# Nanobody substitutions against TusB

TusB, a subunit of a bacterial sulfurtransferase complex, presents a surface on which nonpolar side chains lie among charged ones. A binder has to make burial pay there: excluding water rewards nonpolar contact but penalizes any charge left without a partner. The structures and binding effects described here may be plausible, but all are computed and none is measured.

Target sequence: MLHTINKSPFGSSSFETSARFLQPGDPILFIEDGVYAVQANNKFSVALTNILKNNQVYALVPDLNARGISEITDGVTSIEYEGFVELVEKHQVNSWL

Starting nanobody (VHH): QVQLVESGGGLVQAGGSLRLSCAASGSTIRFLLMGWYRQAPGKQRDFLAVIRDDGRTDYADSVKGRFTISRDNAKNTAYLQMNSLKVEDTAVYYCAAISLSRQMRVYWGQGTQVTVSS

A model of the two together, with the target as the first chain:
């Protein structure tokens, strides 16, 4: 199951809620305003580091660049549109809107 | 359900231009991300360009400045203008549509061959 988050964790509970339903091995992908969750040294960094123990975490590079985010939490994989399409094709998608 | 049909491929000399079209049916492209990819024999599928529903674009470095993606929502069609073609651009070109709905999906066309001769 690929979990996608497109809302900022500062204005939505989508990240917090999705974290409670993650199963080991489920990838999580941050897109649009969701990428604010992966900015280095924010209040979500500890939660994200714990998720990284059992889950792959991705953030979409075009969305990071559009928001001026240059430093992301260690272990998060930044992906381009090629990687985004691969993830969406390989998984059943659950979008946390 | 979105069905995509690419056209405009063919044989072209190096330095030439082609314009690819991606005609969509079954649903409007108005709310979809539209993209172009290519795959040469024995290689992985490469990203080329994407145009978002709001008109913003992004390009792979290998084609930036030479290729231009556009969309015409009234004609339900996306385009890839390819200029300054090189032999290395020889591939099957695929159109993609990405739904941003709760059930996020990628739809692919069947592809159109582009062959660039020296």
């Amino acid at each position: 199951m690929l979990h996608t988050i497109n809302k900022s964790p500062f204005g939505s509970s989508s990240f917090e809620t999705s974290a409670r339903f993650l199963q080991p091995g489920d990838p999580i992908l941050f897109i649009e305003d969701g990428v604010y969750a992966v900015q280095a040294n924010n209040k979500f960094s500890v939660a994200l580091t714990n998720i990284l123990k059992n889950n792959q975490v991705y953030a979409l590079v075009p969305d990071l660049n559009a928001r001026g985010i240059s430093e992301i939490t260690d272990g998060v994989t930044s992906i381009e549109y090629e990687g985004f399409v691969e993830l969406v094709e390989k998984h059943q998608v659950n979008s946390w809107l | 359900q979105v069905q995509l049909v690419e056209s405009g491929g063919g044989l072209v000399q190096a330095g030439g231009s082609l314009r690819l079209s991606c005609a969509a049916s079954g649903s409007t492209i108005r709310f979809l991300l539209m993209g172009w990819y290519r795959q040469a024999p024995g290689k992985q599928r490469d990203f080329l360009a994407v145009i978002r529903d709001d008109g913003r674009t992004d390009y792979a470095d290998s084609v930036k400045g030479r290729f231009t993606i556009s969309r015409d929502n009234a004609k339900n069609t996306a385009y890839l203008q390819m200029n300054s073609l090189k032999v290395e651009d020889t591939a099957v070109y695929y159109c993609a549509a990405i739904s941003l709905s709760r059930q996020m999906r990628v739809y692919w066309g069947q592809g159109t061959q582009v062959t660039v001769s020296s």

Numbering runs sequentially along each chain and follows no antibody scheme. Every substitution is in the binder, and each mutant is built on and compared with the template, meaning the best design so far. The first template is the starting nanobody, which cannot be placed on TusB with confidence.

## M104→Y

M104 lies in CDR3 and, like every residue of the starting design, has no assignable contacts. If tested, M104→Y should come out behind the template. Exchanging a flexible thioether for a rigid phenol leaves the binding mode unresolved, so no contact explains the drop.

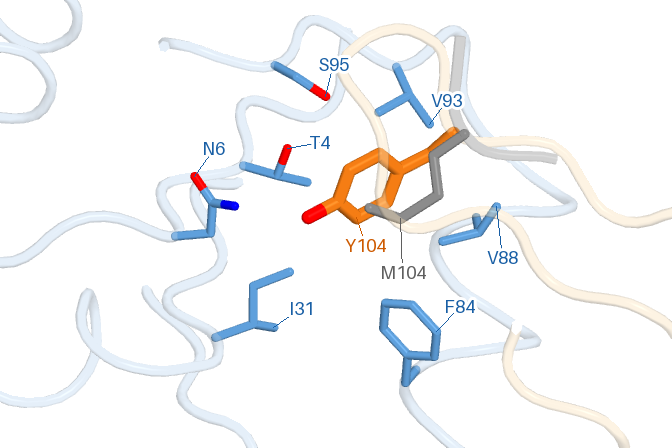
M104→Y with target T4, F84, V88, V93 and S95, showing the old side chain in gray, the new one in orange and target residues in blue. These views use one predicted model apiece and draw its polar contacts as dashes; the discussion ignores those that don't recur across predictions.

## V106→W

This substitution puts a large indole in place of a small, branched CDR3 side chain whose partners are unknown. The mutant is predicted to bind TusB less strongly than the template. Its placement is also uncertain; added nonpolar bulk here appears insufficient to anchor it.

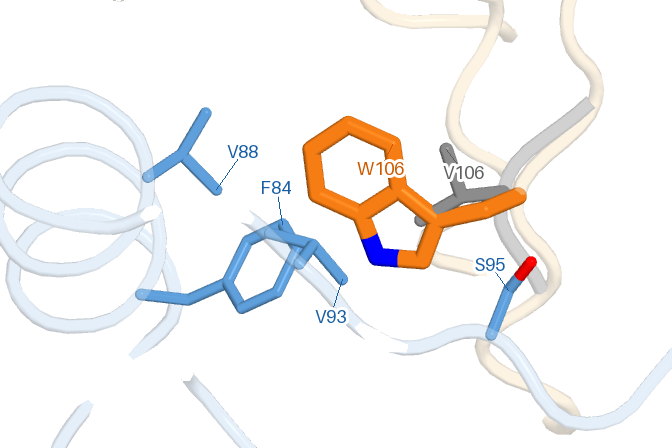
V106→W near target F84, V88, V93 and S95, with the old binder laid onto the new pose.

## D58→M

D58 is a CDR2 carboxylate with no defined contact as yet. Engineered into the template, D58→M is expected to loosen binding. Methionine removes a charge and adds length, but without a reliable pose neither change can be blamed.

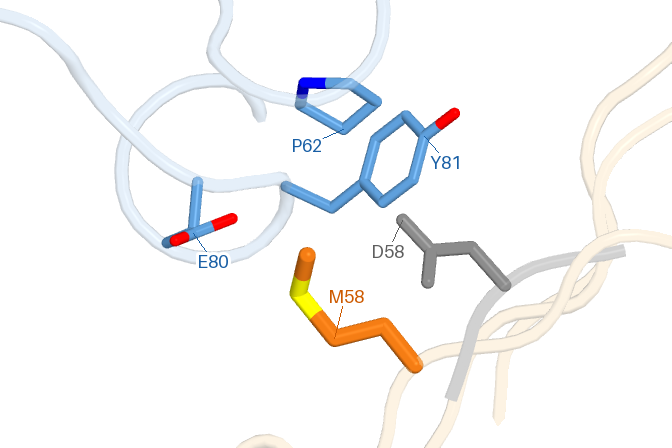
D58→M beside target P62, E80 and Y81.

## R102→Y

Here a CDR3 arginine of unknown role gives way to a neutral aromatic residue. The predicted consequence for complex formation is a loss. The tyrosine has no dependable contacts to interpret, and the starting design remains the template.

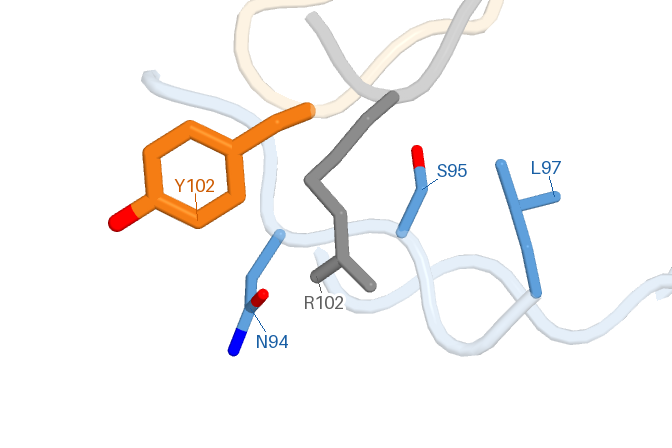
R102→Y beside target N94, S95 and L97.

## R52→N + R105→Q

Two arginines without established partners, R52 in CDR2 and R105 in CDR3, become neutral amides. In a test, this mutant should trail the template. It still has no settled orientation, and the effects of the two substitutions cannot be separated.

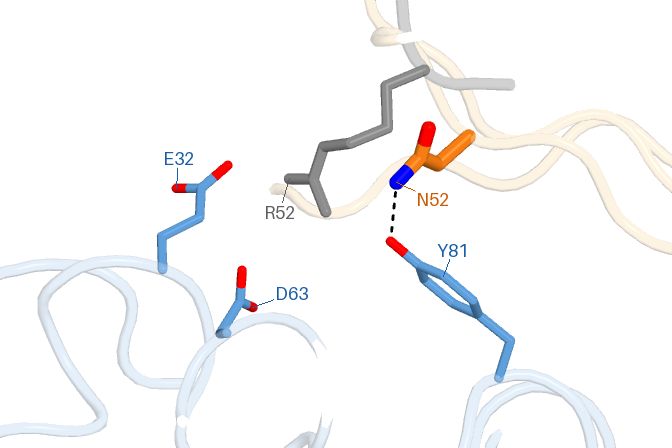
R52→N with target E32, D63 and Y81.

## D58→T + R105→Y

This pair replaces a CDR2 acid and a CDR3 base, neither with known contacts, by hydroxyl-bearing residues. Modelled binding is weaker than the template's. Net charge is unchanged, which suggests that local chemistry matters, but the complex is too uncertain to show where.

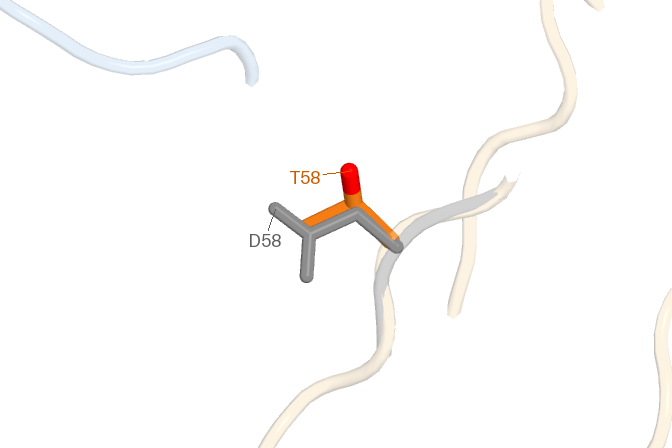
D58→T with the old binder laid onto the new pose and no target residue near enough to draw.

## M104→L + R105→I

Two adjacent CDR3 residues, both still unplaced on the target, become branched hydrocarbons. Built into the template, the pair is predicted to weaken binding. The greasier loop finds no clear seat on TusB, and either substitution could be responsible.

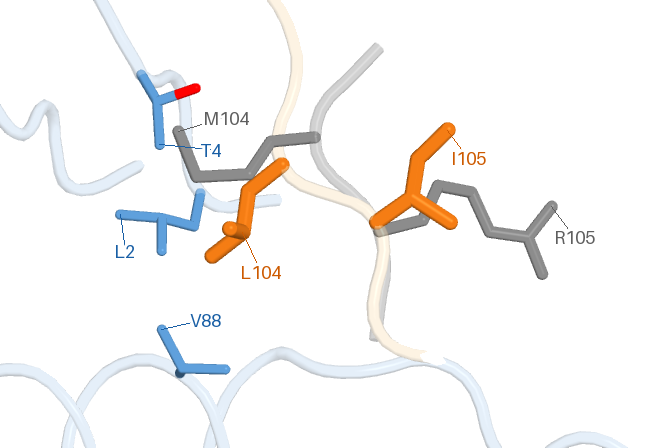
M104→L + R105→I near target L2, T4 and V88, with the old binder laid onto the new pose.

## V50→K

V50, a compact nonpolar residue of CDR2 with no assigned partner, becomes a long cation. For association with TusB, the computed result is a loss. Lysine is generally costly to bury, although no trustworthy pose shows whether that happens here.

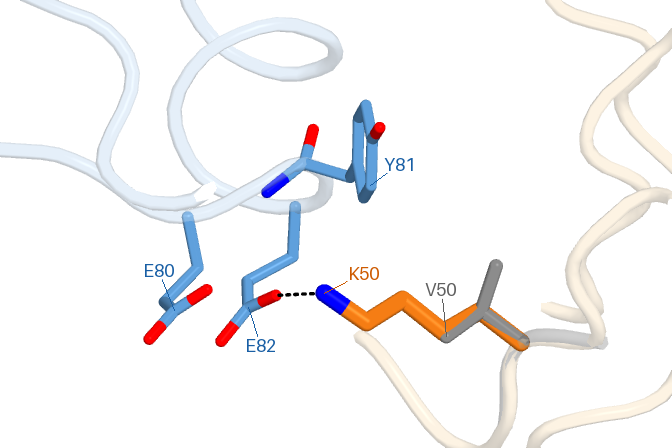
V50→K near target E80, Y81 and E82, with the old binder laid onto the new pose.

## R52→D + V106→G

This mutant reverses a CDR2 charge and deletes a CDR3 side chain, at positions whose contacts are undetermined. If made, it should fall behind the template. The binding mode stays unclear, leaving charge reversal, lost nonpolar surface and a looser backbone all as possible causes.

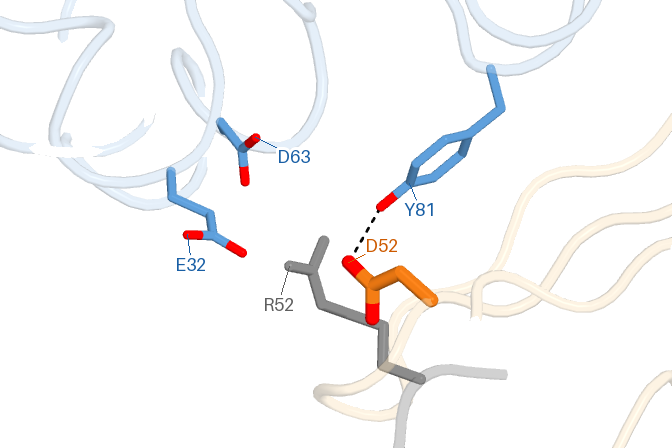
R52→D with target E32, D63 and Y81.

## R52→A

R52, still without a known partner, is now changed alone and cut back to a methyl group. The mutant is expected to bind less strongly than the template. No firm pose emerges, but three losses involving this position suggest that its long, positive side chain is useful.

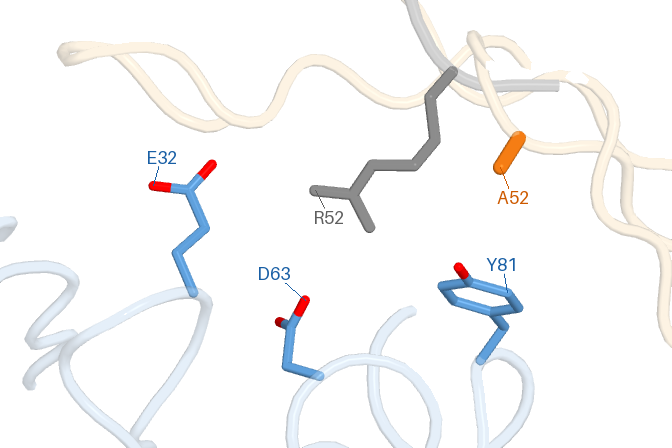
R52→A with target E32, D63 and Y81.

## L100→R

L100 is a nonpolar CDR3 residue with no contacts that can be trusted. Introduced into the template, L100→R tightens predicted binding. The nanobody now takes a defined pose, in which R100 forms a salt bridge with target E32. Leucine cannot pair with a carboxylate, so the new bridge plausibly helps fix the orientation. This mutant becomes the template.

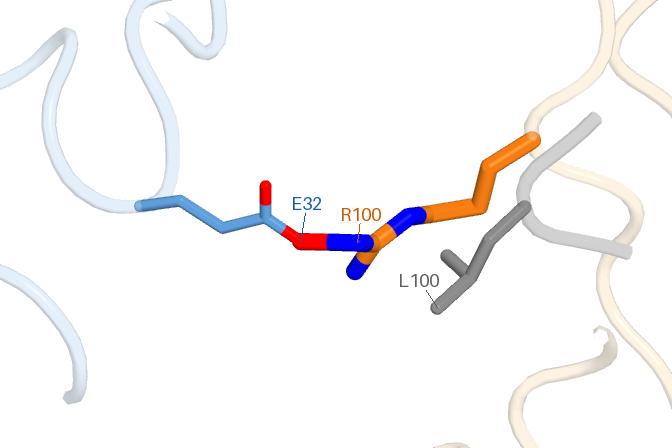
L100→R beside target E32.

## L33→I

L33 in CDR1 makes no persistent contact with TusB, and isoleucine only moves its branch point. The predicted effect on complex formation is about nil. I33 likewise finds no steady partner. Elsewhere, binder F47 loses a backbone hydrogen bond to target E82, and binder D58 comes near the like charge of target E80, apparently at little cost. The template keeps leucine.

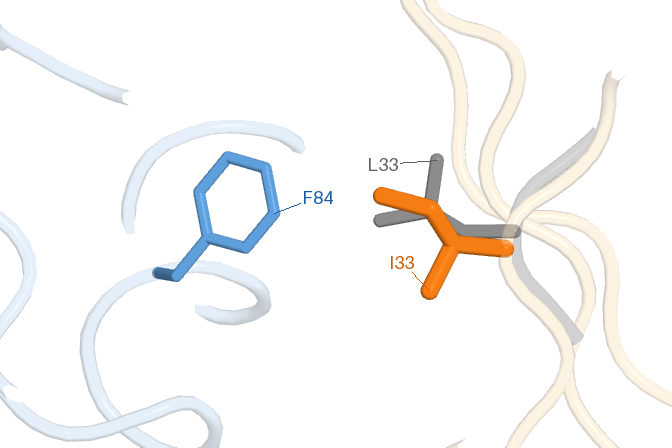
L33→I beside target F84.

## S101→G

S101 in CDR3 makes a backbone hydrogen bond to target S95. If tested, S101→G should come out roughly level with the template. Glycine makes the same bond, which suggests that the serine hydroxyl contributes little. The substitution is not carried forward.

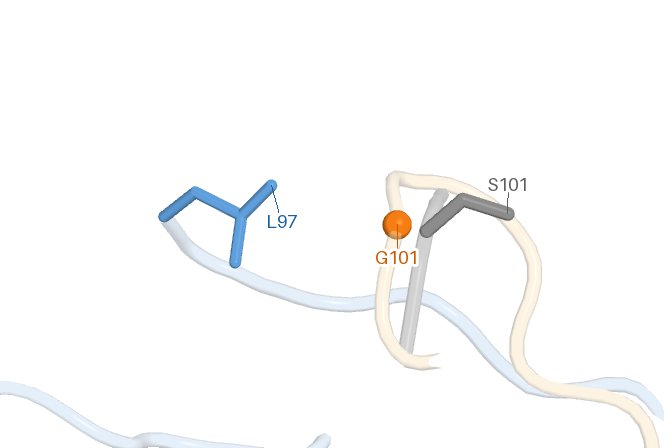
S101→G beside target L97.

## R56→I

R56 in CDR2 sits close to another positive side chain, target R67. With isoleucine there, the mutant is predicted to bind about as strongly as the template. I56 has no lasting target contact, and binder R52 loses its hydrogen bond to target Y81. Relief of repulsion may offset that loss, or both effects may be small. The template retains R56.

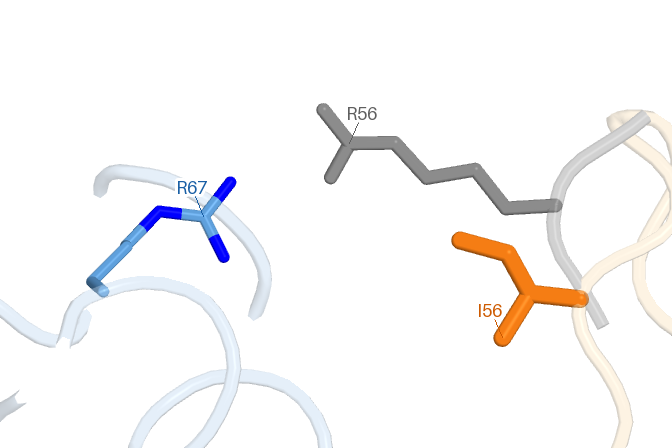
R56→I beside target R67.

## D58→K

In the current template, D58 rests against target Y81. Reversing its charge with lysine is predicted to loosen binding greatly. The defined pose disappears, so the new residue's contacts cannot be read. Since methionine also fares poorly here, as does threonine within a pair, the position may prefer a short acidic side chain. D58 stays.

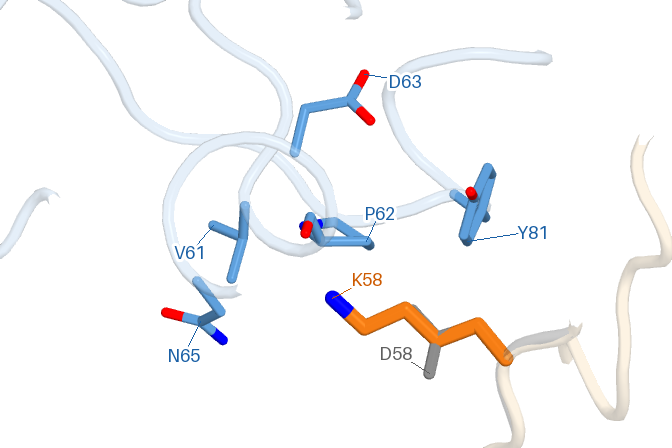
D58→K near target V61, P62, D63, N65 and Y81, with the mutant laid onto the template's pose.

## R52→Q + R56→M

R52 forms a salt bridge with target D63 and a hydrogen bond with target Y81, while R56 lies near target R67. Neutralizing both CDR2 arginines brings a computed loss in complex formation. The mutant can no longer be placed reliably. Removal of the salt bridge is the likelier cause, given that R56→I is tolerated and R52→A is unfavorable, though this pair does not isolate it.

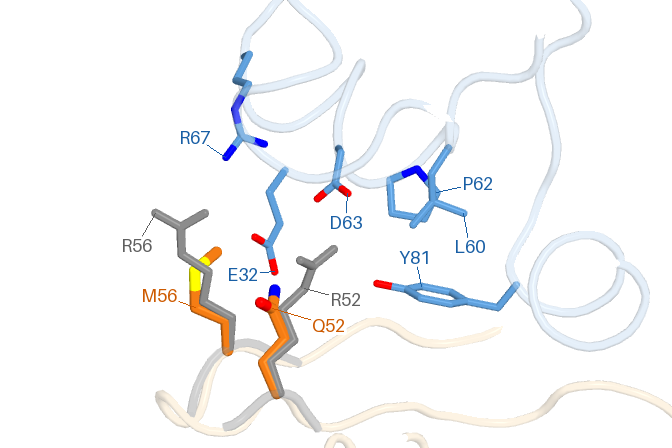
R52→Q + R56→M near target E32, D63, R67 and Y81, with the mutant laid onto the template's pose.

## R52→K + S101→D

R52, the partner of target D63 and Y81, becomes a different cation, while S101, bonded through the backbone to target S95, becomes an acid. Put to a test, this mutant should come out far ahead of the template.

K52 keeps the salt bridge to target D63 but drops the hydrogen bond to Y81. D101 keeps the backbone bond, and the binder's framework W108 loses its packing against target E89. These contacts do not explain so large a gain, and this mutant alone cannot apportion it. Lysine does preserve the positive charge that every other replacement at position 52 removes. Both substitutions enter the template.

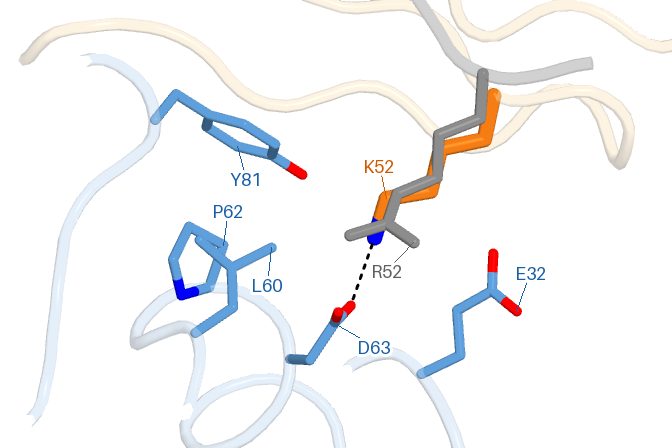
R52→K with target E32, L60, P62, D63 and Y81.

## R30→S

R30 in CDR1 has no stable contact with TusB. The serine mutant is predicted to bind much more strongly than the template.

S30 has no steady partner either, but the interface shifts. Binder L32 now packs against target F84, binder L33 against target Y81, and binder K52 against target E32. In the framework, Y37 leaves target V85, and F47 gives up both its packing with target Y81 and its backbone hydrogen bond to target E82. The benefit seems indirect: removing a bulky cation may let CDR1 settle against the two aromatic rings. This mutant becomes the template.

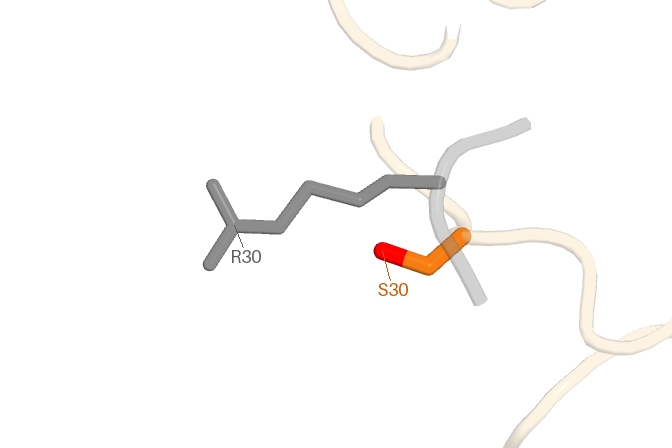
R30→S with the old binder laid onto the new pose and no target residue near enough to draw.

## D101→S

D101 now only grazes target S95 and L97, and this substitution restores the original serine. Made in the template, it is expected to weaken binding sharply.

S101 regains the backbone hydrogen bond to target S95, but the new packing by binder L32, L33 and K52 is lost. Framework Y37 and F47 return to target V85 and Y81, and binder D46 approaches the like charge of target E82. The reversion isolates aspartate as important in this background. It may favor the arrangement that engages CDR1, although its own faint contacts do not show how. D101 is retained.

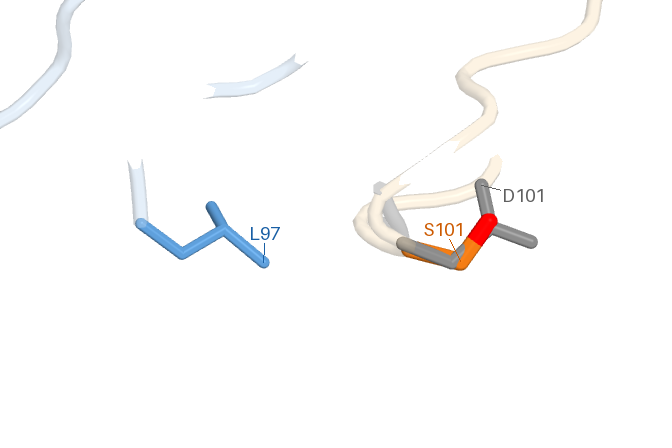
D101→S beside target L97.

## R30→S + R52→K + L100→R + S101→D

The best design overall carries these four substitutions. It has a confidently modelled interface and is predicted to bind far better than the starting nanobody.

Final sequence: QVQLVESGGGLVQAGGSLRLSCAASGSTISFLLMGWYRQAPGKQRDFLAVIKDDGRTDYADSVKGRFTISRDNAKNTAYLQMNSLKVEDTAVYYCAAISRDRQMRVYWGQGTQVTVSS

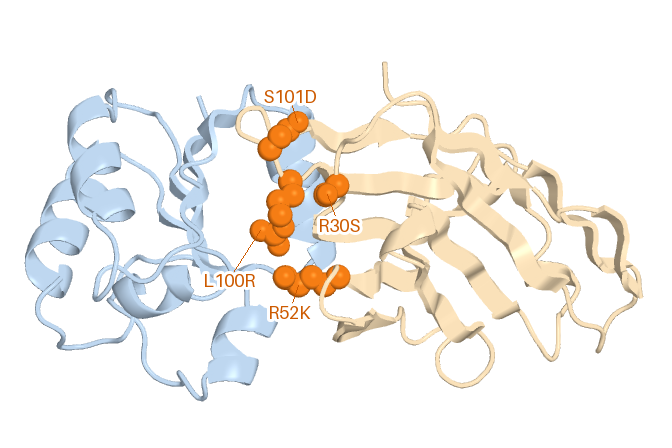
The whole final complex, with TusB in pale blue, the nanobody in pale orange and the side chains that differ from the start as orange spheres.

## What TusB wants from a binder

The predictions favor positive side chains facing the target's acids E32 and D63. In the final model, binder R100 and K52 both form salt bridges with E32, while binder R56 pairs with D63, the earlier partner of position 52. Some like-charge neighbors are tolerated: binder D53, R56 and D58 lie near target E32, R67 and E80, respectively.

They also favor mostly aliphatic side chains over the nonpolar patch. Binder I98 covers target F84, V85 and V88; binder M104 reaches target T4, F84, V88, V93 and S95; and binder V106 meets target V85, V88 and E89. Binder L32 adds to the cover on F84, and binder L33, V50 and D58 gather around target Y81. Binder R102 pairs backbone to backbone with target S95, framework F47 lies against target E82, and framework W108 packs against and hydrogen bonds to target E89.

Two positions matter with little direct contact. The models strongly prefer serine to arginine at binder position 30 and aspartate to serine at 101, and both preferences coincide with CDR1 packing against the target.

The predictions argue against removing the positive charge at binder position 52 and, most sharply, against lysine at 58 or a return to serine at 101. Aromatic residues at 104 or 106 and lysine at 50 are also disfavored, though these are tried only in the starting design, whose pose is uncertain.